Client: How does a binder grip a patch where small hydrophobic side chains sit among acidic ones? That is the problem at this site on phosphopantetheine adenylyltransferase from Actinomycetes.

The target sequence is: MRAVFPGSFDPATQGHLDVARRAASMFDEVVMCVLTNPKKTGRLPLAERLALLADMTSDLANVTVDSSAGRLLVDYCRGAGIGVIVRGLRTLDDLEHELPMAQTNRHLSGIETLFVPADPAHAYISSTLISATTQR

The starting nanobody is: EVQLLESGGGEVQPGGSLRLSCAASGFTAPIKGSSWYRQAPGKQREWVSVIEDDGNIYYAESVKGRFTISRDNAKNTLYLQMSSLRAEDTAVYYCAKLVKEGGRFRLYWGQGTLVTVKP

Folding the sequences together gives this model.
Amino acid sequence: MRAVFPGSFDPATQGHLDVARRAASMFDEVVMCVLTNPKKTGRLPLAERLALLADMTSDLANVTVDSSAGRLLVDYCRGAGIGVIVRGLRTLDDLEHELPMAQTNRHLSGIETLFVPADPAHAYISSTLISATTQR
Amino acid sequence: EVQLLESGGGEVQPGGSLRLSCAASGFTAPIKGSSWYRQAPGKQREWVSVIEDDGNIYYAESVKGRFTISRDNAKNTLYLQMSSLRAEDTAVYYCAKLVKEGGRFRLYWGQGTLVTVKP
Repeated sequence: MRAVFPGSFDPATQGHLDVARRAASMFDEVVMCVLTNPKKTGRLPLAERLALLADMTSDLANVTVDSSAGRLLVDYCRGAGIGVIVRGLRTLDDLEHELPMAQTNRHLSGIETLFVPADPAHAYISSTLISATTQR
Repeated sequence: EVQLLESGGGEVQPGGSLRLSCAASGFTAPIKGSSWYRQAPGKQREWVSVIEDDGNIYYAESVKGRFTISRDNAKNTLYLQMSSLRAEDTAVYYCAKLVKEGGRFRLYWGQGTLVTVKP
């Protein structure tokens, strides 16, 4: 089964990589898909976000990187043969935003969303912004 | 084999100009982005500018208005025209190209060329 891990990845973090690695152990393929909104300017250009993801996941043979702009995630999934959506959860606040979206995506497409609980070490490090001193 | 060969680095006075070139060869897959990065002594490599495959051009805020990225597709060459150079622009400058090969994005790097802006 092919899974998608969607996000803005602006920029991608070690927490994102952790979720991607864990999803890659559970599915035949994982697509990390950068979602862009044509009406919004992100912090980084699309090519730079894609470049960082490609570099960070280069050691994961079943992880690929893609992008999608101005479309519903479920429309992307239909065209790409995606069977499941993967999202990371760090907090209850994340769940508050993620649950309605997961329910909507299932209603629109029948595609389920699987949540991967964030590793507390990566969530803490990301929250405190100490990653530069604890990563090689 | 894929190769990226930078040239045009050197020493320059503050306020001066340099033009960097990056000759590309061996690419057979579609290029998604052609970019410049730099790494100052003791700092992490940072993005400077990119031309995306749709022709859109972006600059890091620190160089906007002073640097101009361009390309010559017939010669497979990427350029960075640097003007109004400052001491903080001293760095090794790297050319990079993002390609999509077999449905995967890969990033290729050049060897780097040193730019020194003397006080």

Consultant: It has to cover the nonpolar surface while leaving the carboxylates either water or a polar partner. The site takes in the target's loop residue P45, a helix from L46 to D55 and a strand from T64 to S67. All structures and binding effects described here are computed predictions, not laboratory measurements. Numbering runs sequentially along each chain and follows no antibody scheme.

Client: In the binder's CDR2, E52 hydrogen-bonds to the backbone of target L46 and A47 and rests against A47. What does E52W do?

Consultant: It ranks far lower than the starting design, which is our template, meaning the best design so far. No reliable binding pose emerges. Tryptophan probably crowds the start of the helix, and it cannot accept hydrogen bonds as a carboxylate does.

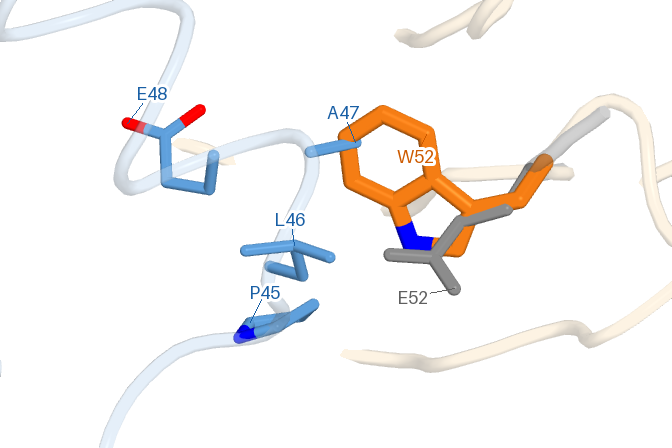
E52W overlaid on the template's pose, with the old side chain gray, the new one orange and target P45, L46, A47 and E48 blue. Throughout, dashed lines are the polar contacts of just the one model drawn; the text follows the consensus of the predictions, so the two can differ.

Client: L98 in CDR3 lies against A47, L50 and A51 of the target helix. How about L98G?

Consultant: That is predicted to be strongly deleterious. The binder can no longer be placed with confidence. Removing the side chain likely leaves a hollow over the helix and loosens the loop.

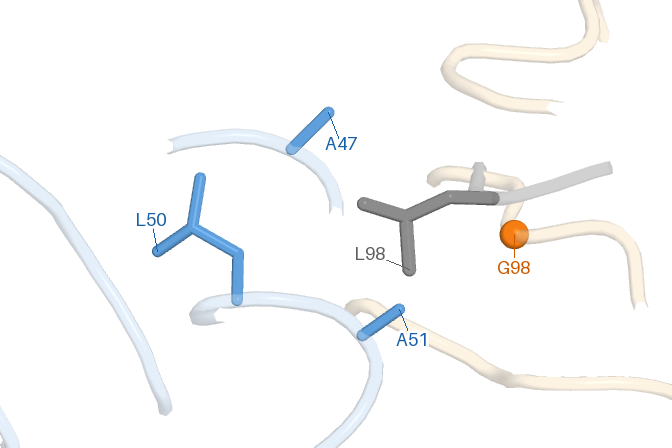
L98G beside target A47, L50 and A51.

Client: Suppose V50L, Y58I and R104Y come together. V50 and Y58 in CDR2 both touch target P45, while R104 in CDR3 touches T64 and hydrogen-bonds to the backbone of A61 and V63.

Consultant: The mutant ranks lower. Binder L50 shifts to target A47, I58 stays on P45, and Y104 hydrogen-bonds to R2 while touching V31, T64 and D66. Binder F105 gains a backbone hydrogen bond with V65, but E52 loses its bond to A47. The blame cannot be divided from this mutant alone.

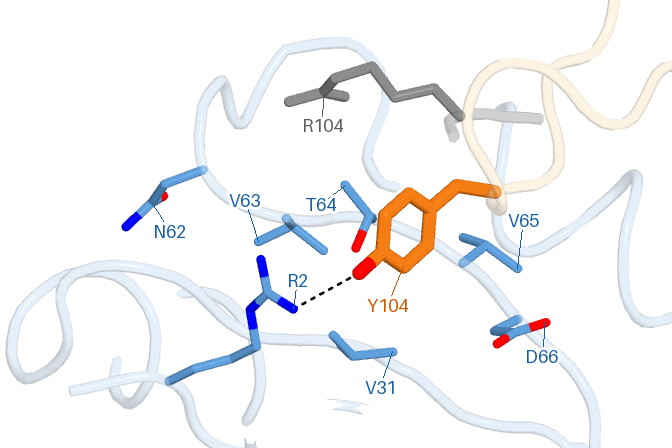
R104Y among target R2, V31 and N62 through D66.

Client: And Y58I by itself, replacing the ring that meets target P45?

Consultant: It is predicted to be deleterious, and the pose becomes uncertain. A flat aromatic ring often stacks well on proline, which a branched isoleucine may be unable to imitate.

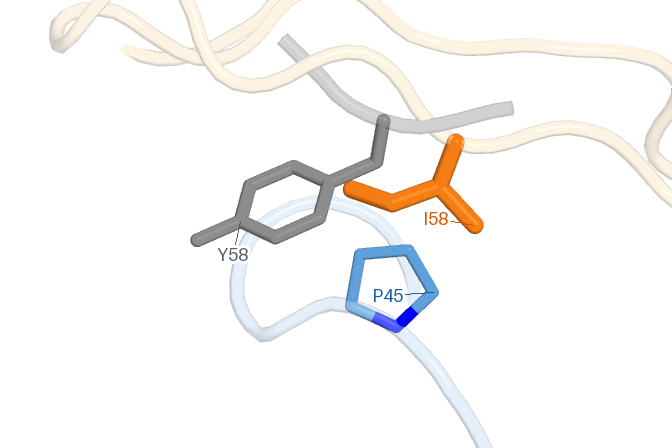
Y58I next to target P45.

Client: F105 in CDR3 contacts target L50 and V65. What happens with F105S?

Consultant: The mutant ranks much lower, with no dependable pose. Phenylalanine spans hydrophobic residues of both helix and strand, and serine is presumably too small and polar to do so.

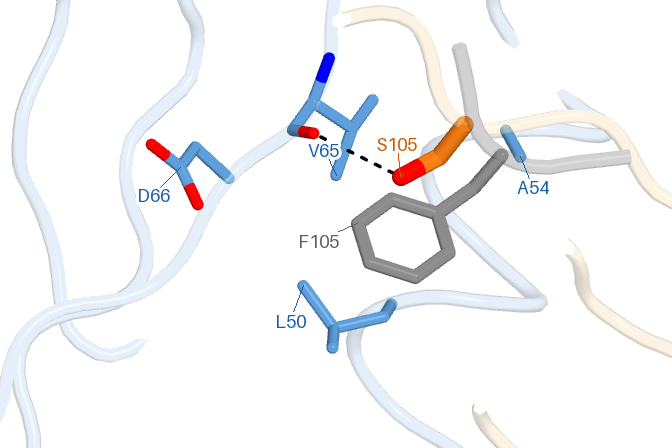
F105S with target L50, A54, V65 and D66.

Client: Take K32F, R104M and L107M together. K32 in CDR1 has no consistent target contact, R104 engages A61, V63 and T64, and L107 in CDR3 touches A51.

Consultant: The combination is predicted to be neutral, so the template stays. F32 grazes target A47, M104 keeps T64 without the backbone hydrogen bonds, and M107 keeps A51. Arginine's bonds therefore look dispensable, although the changes could be offsetting one another.

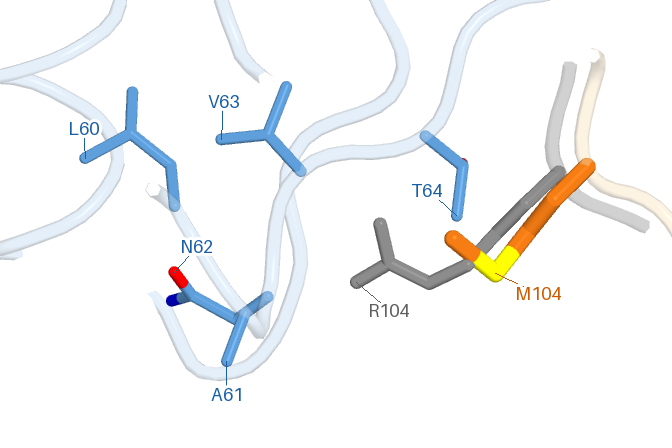
R104M alongside target L60 through T64.

Client: What about E52M, at the glutamate that bonds to the backbone of target L46 and A47?

Consultant: It is predicted to be highly deleterious, and no convincing complex forms. Methionine is flexible and close to glutamate in size, which suggests that losing the carboxylate matters even without much added bulk.

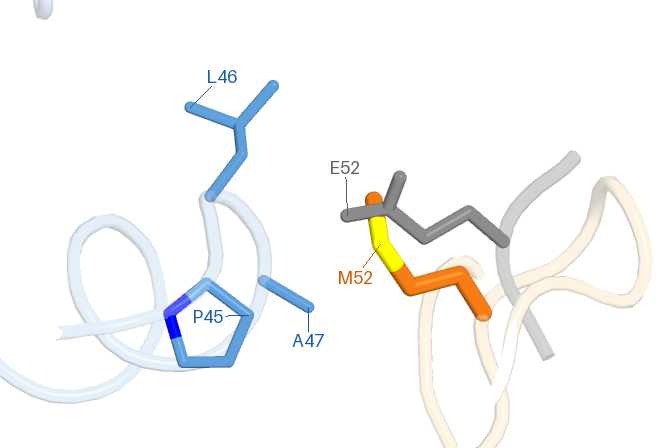
E52M near target P45, L46 and A47.

Client: Another mutant combines G33I, R104N and F105R. G33 in CDR1 brushes target A47, R104 reaches A61, V63 and T64, and F105 covers L50 and V65.

Consultant: This one ranks far lower. Its placement is too uncertain to read contacts from. A charge on the hydrophobic patch under F105 is a plausible cause, as is crowding at position 33, but neither is isolated.

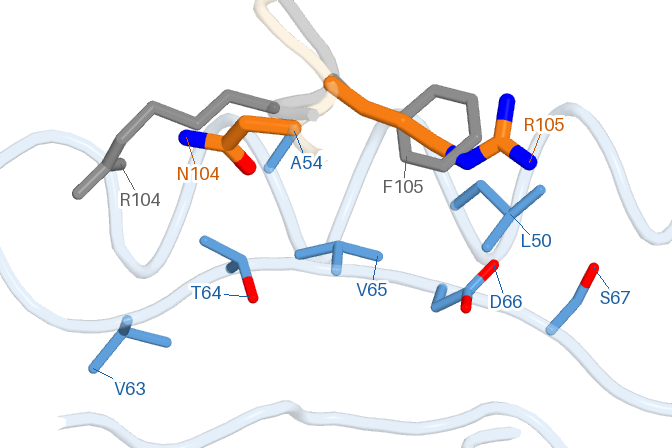
F105R and R104N facing target L50, A54 and V63 through S67.

Client: How does E52F fare, with a ring replacing the acid that meets target L46 and A47?

Consultant: It ranks far below the template and yields no trustworthy pose. As with tryptophan and methionine, the likely trouble is a largely nonpolar group facing backbone amides that need a polar partner or water.

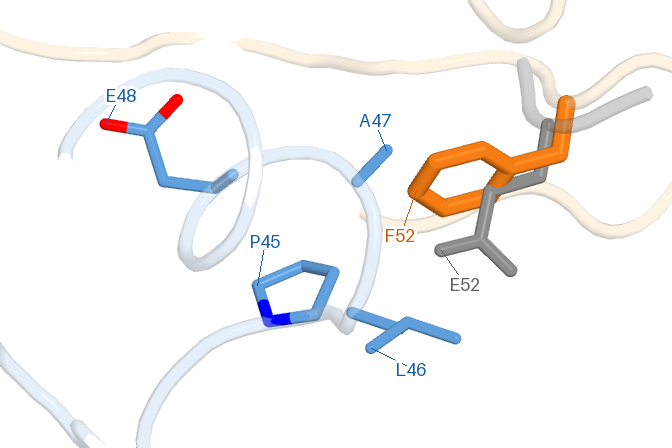
E52F overlaid on the template's pose, by target P45 through E48.

Client: And E52D, which shortens that same backbone-bonding side chain by one carbon?

Consultant: It is predicted to be strongly beneficial, and this mutant becomes the template. D52 only skims target A47, without the earlier hydrogen bonds. Elsewhere, binder L107 now touches target D55, and framework W109 both contacts and hydrogen-bonds to it. The shorter acid may let the binder settle differently along the helix; its own contacts do not explain the gain.

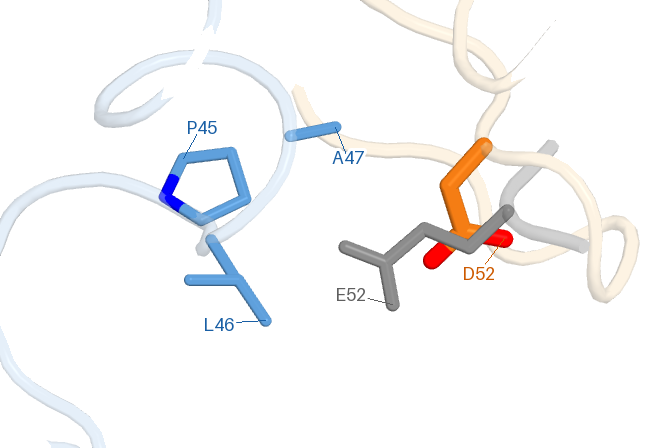
E52D beside target P45, L46 and A47.

Client: With D52 in place, what does F105T do to the residue covering target L50 and V65?

Consultant: The mutant ranks lower. T105 touches V65 and hydrogen-bonds to its backbone, but no longer reaches L50, and binder W109 stops packing against D55. The new bond apparently cannot make up for the ring's reach.

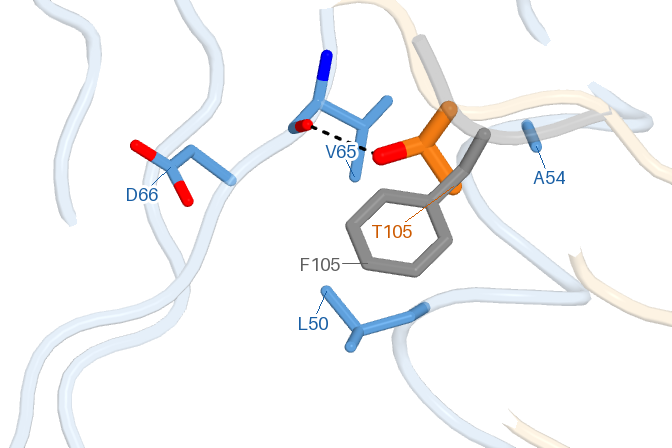
F105T with target L50, A54, V65 and D66.

Client: Binder L107 now sits against target A51 and D55. What about L107H?

Consultant: That change is predicted to be deleterious. H107 keeps both contacts and adds a hydrogen bond to D55, while binder W109 loses both its bond and its packing there. Histidine may be displacing a more useful partner for that aspartate.

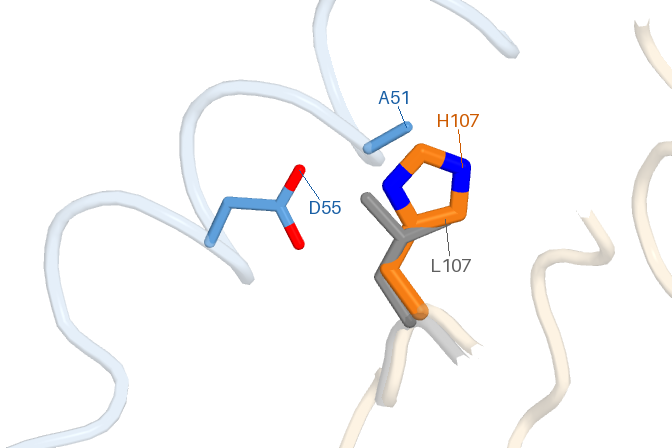
L107H against target A51 and D55.

Client: Consider F105K, with lysine replacing the ring on target L50 and V65.

Consultant: It ranks much lower, and the binder finds no well-defined position. Lysine has length, but it would probably bring a charge onto nonpolar surface without supplying a broad face to cover it.

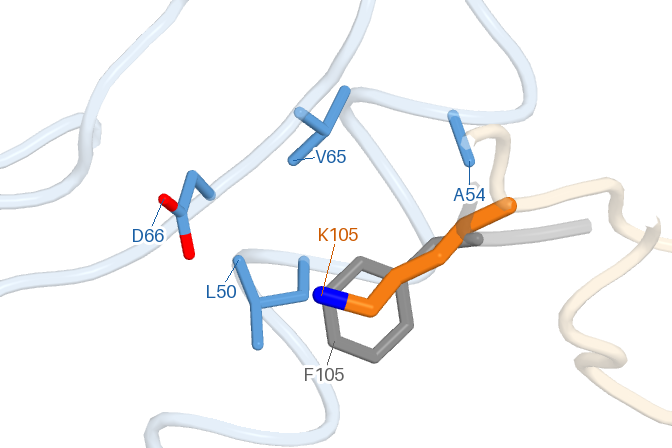
F105K near target L50, A54, V65 and D66.

Client: Binder Y58 still leans on target P45. How does Y58M compare?

Consultant: It is predicted to be strongly deleterious. M58 still touches P45, and binder L98 even gains contact with A47, so the contacts alone do not account for the drop. Perhaps a flexible chain holds proline less well than a rigid ring.

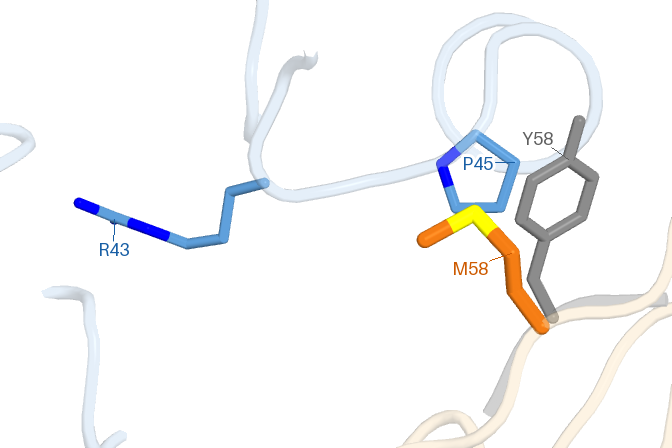
Y58M with target R43 and P45.

Client: What if Y58I alters that P45 contact on the template carrying D52?

Consultant: Here it ranks far lower, again without a reliable pose. Isoleucine falls short in both backgrounds, supporting the idea that hydrophobicity alone is not enough at this position.

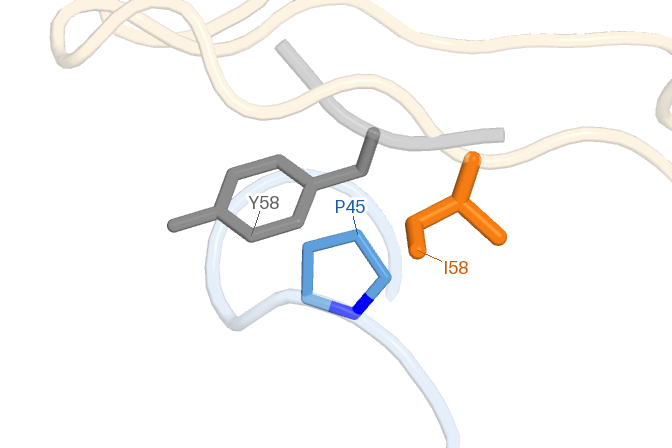
Y58I beside target P45.

Client: Now combine G33A, D52E and R104H. In this template G33 has no stable target contact, D52 just brushes A47, and R104 touches T64.

Consultant: The mutant ranks higher and becomes the template. A33 lightly touches target A47, E52 packs against it, and H104 keeps T64. Binder L98 gains A47 and F105 forms a backbone-to-backbone hydrogen bond with V65, while L107 leaves D55. Closer packing around A47 and pairing with the strand may help, but no single change can be credited. In particular, this does not show that glutamate beats aspartate, since the isolated comparison goes the other way.

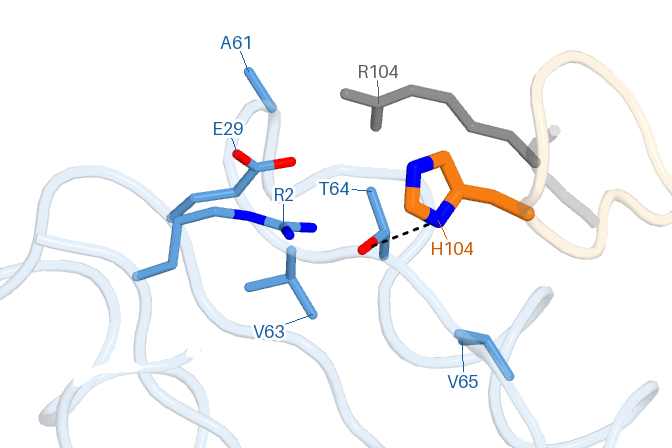
R104H among target R2, E29, A61 and V63 through V65.

Client: K100 in CDR3 forms a salt bridge with target D66. What does K100Y do?

Consultant: It is predicted to be beneficial and is carried forward. Y100 hydrogen-bonds to D66 in place of the salt bridge. Tyrosine may satisfy the carboxylate at a smaller cost in desolvation and lost flexibility than lysine pays.

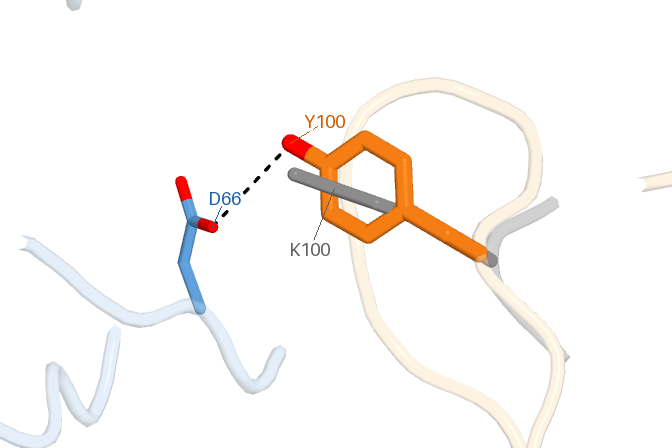
K100Y next to target D66.

Client: Which design is best overall?

Consultant: The one carrying G33A, K100Y and R104H, with position 52 back at glutamate. It ranks far higher than the start, and its interface is predicted with confidence.

Its sequence is: EVQLLESGGGEVQPGGSLRLSCAASGFTAPIKASSWYRQAPGKQREWVSVIEDDGNIYYAESVKGRFTISRDNAKNTLYLQMSSLRAEDTAVYYCAKLVYEGGHFRLYWGQGTLVTVKP

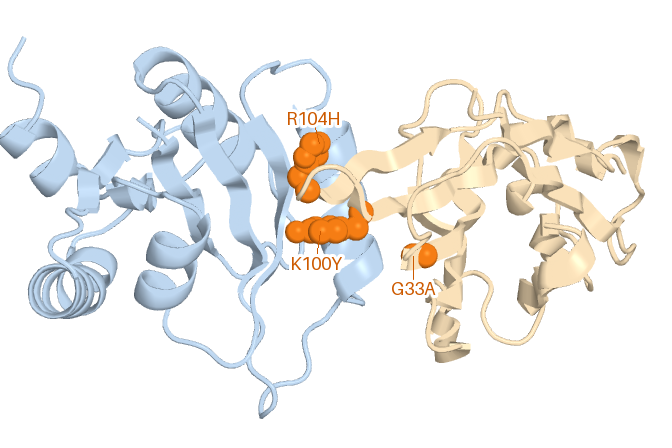
The whole final complex, with the target pale blue, the binder pale orange and side chains that differ from the start as orange spheres.

Client: So what does this target want from a binder?

Consultant: The predictions favor a hydrophobic center, with binder L98 over target A47, L50 and A51, and F105 spanning L50 and V65 while pairing with the strand's backbone. They favor tyrosine at binder position 58 against target P45, which binder V50 and W47 also touch. Framework Y37 and W47 meet target E48, though neither is varied here.

Around that center, they favor an acid at binder position 52, whose best length may depend on its neighbors, and uncharged hydrogen-bond donors for the target's aspartates: Y100 for D66 and W109 for D55, with L107 covering A51. Position 104 appears more tolerant, and histidine there with alanine at 33 is supported only in combination.

The changes to avoid, by these predictions, are large nonpolar residues at 52, isoleucine or methionine at 58, glycine at 98, small polar or positively charged residues at 105, and histidine at 107, where a new hydrogen bond comes at a neighbor's expense.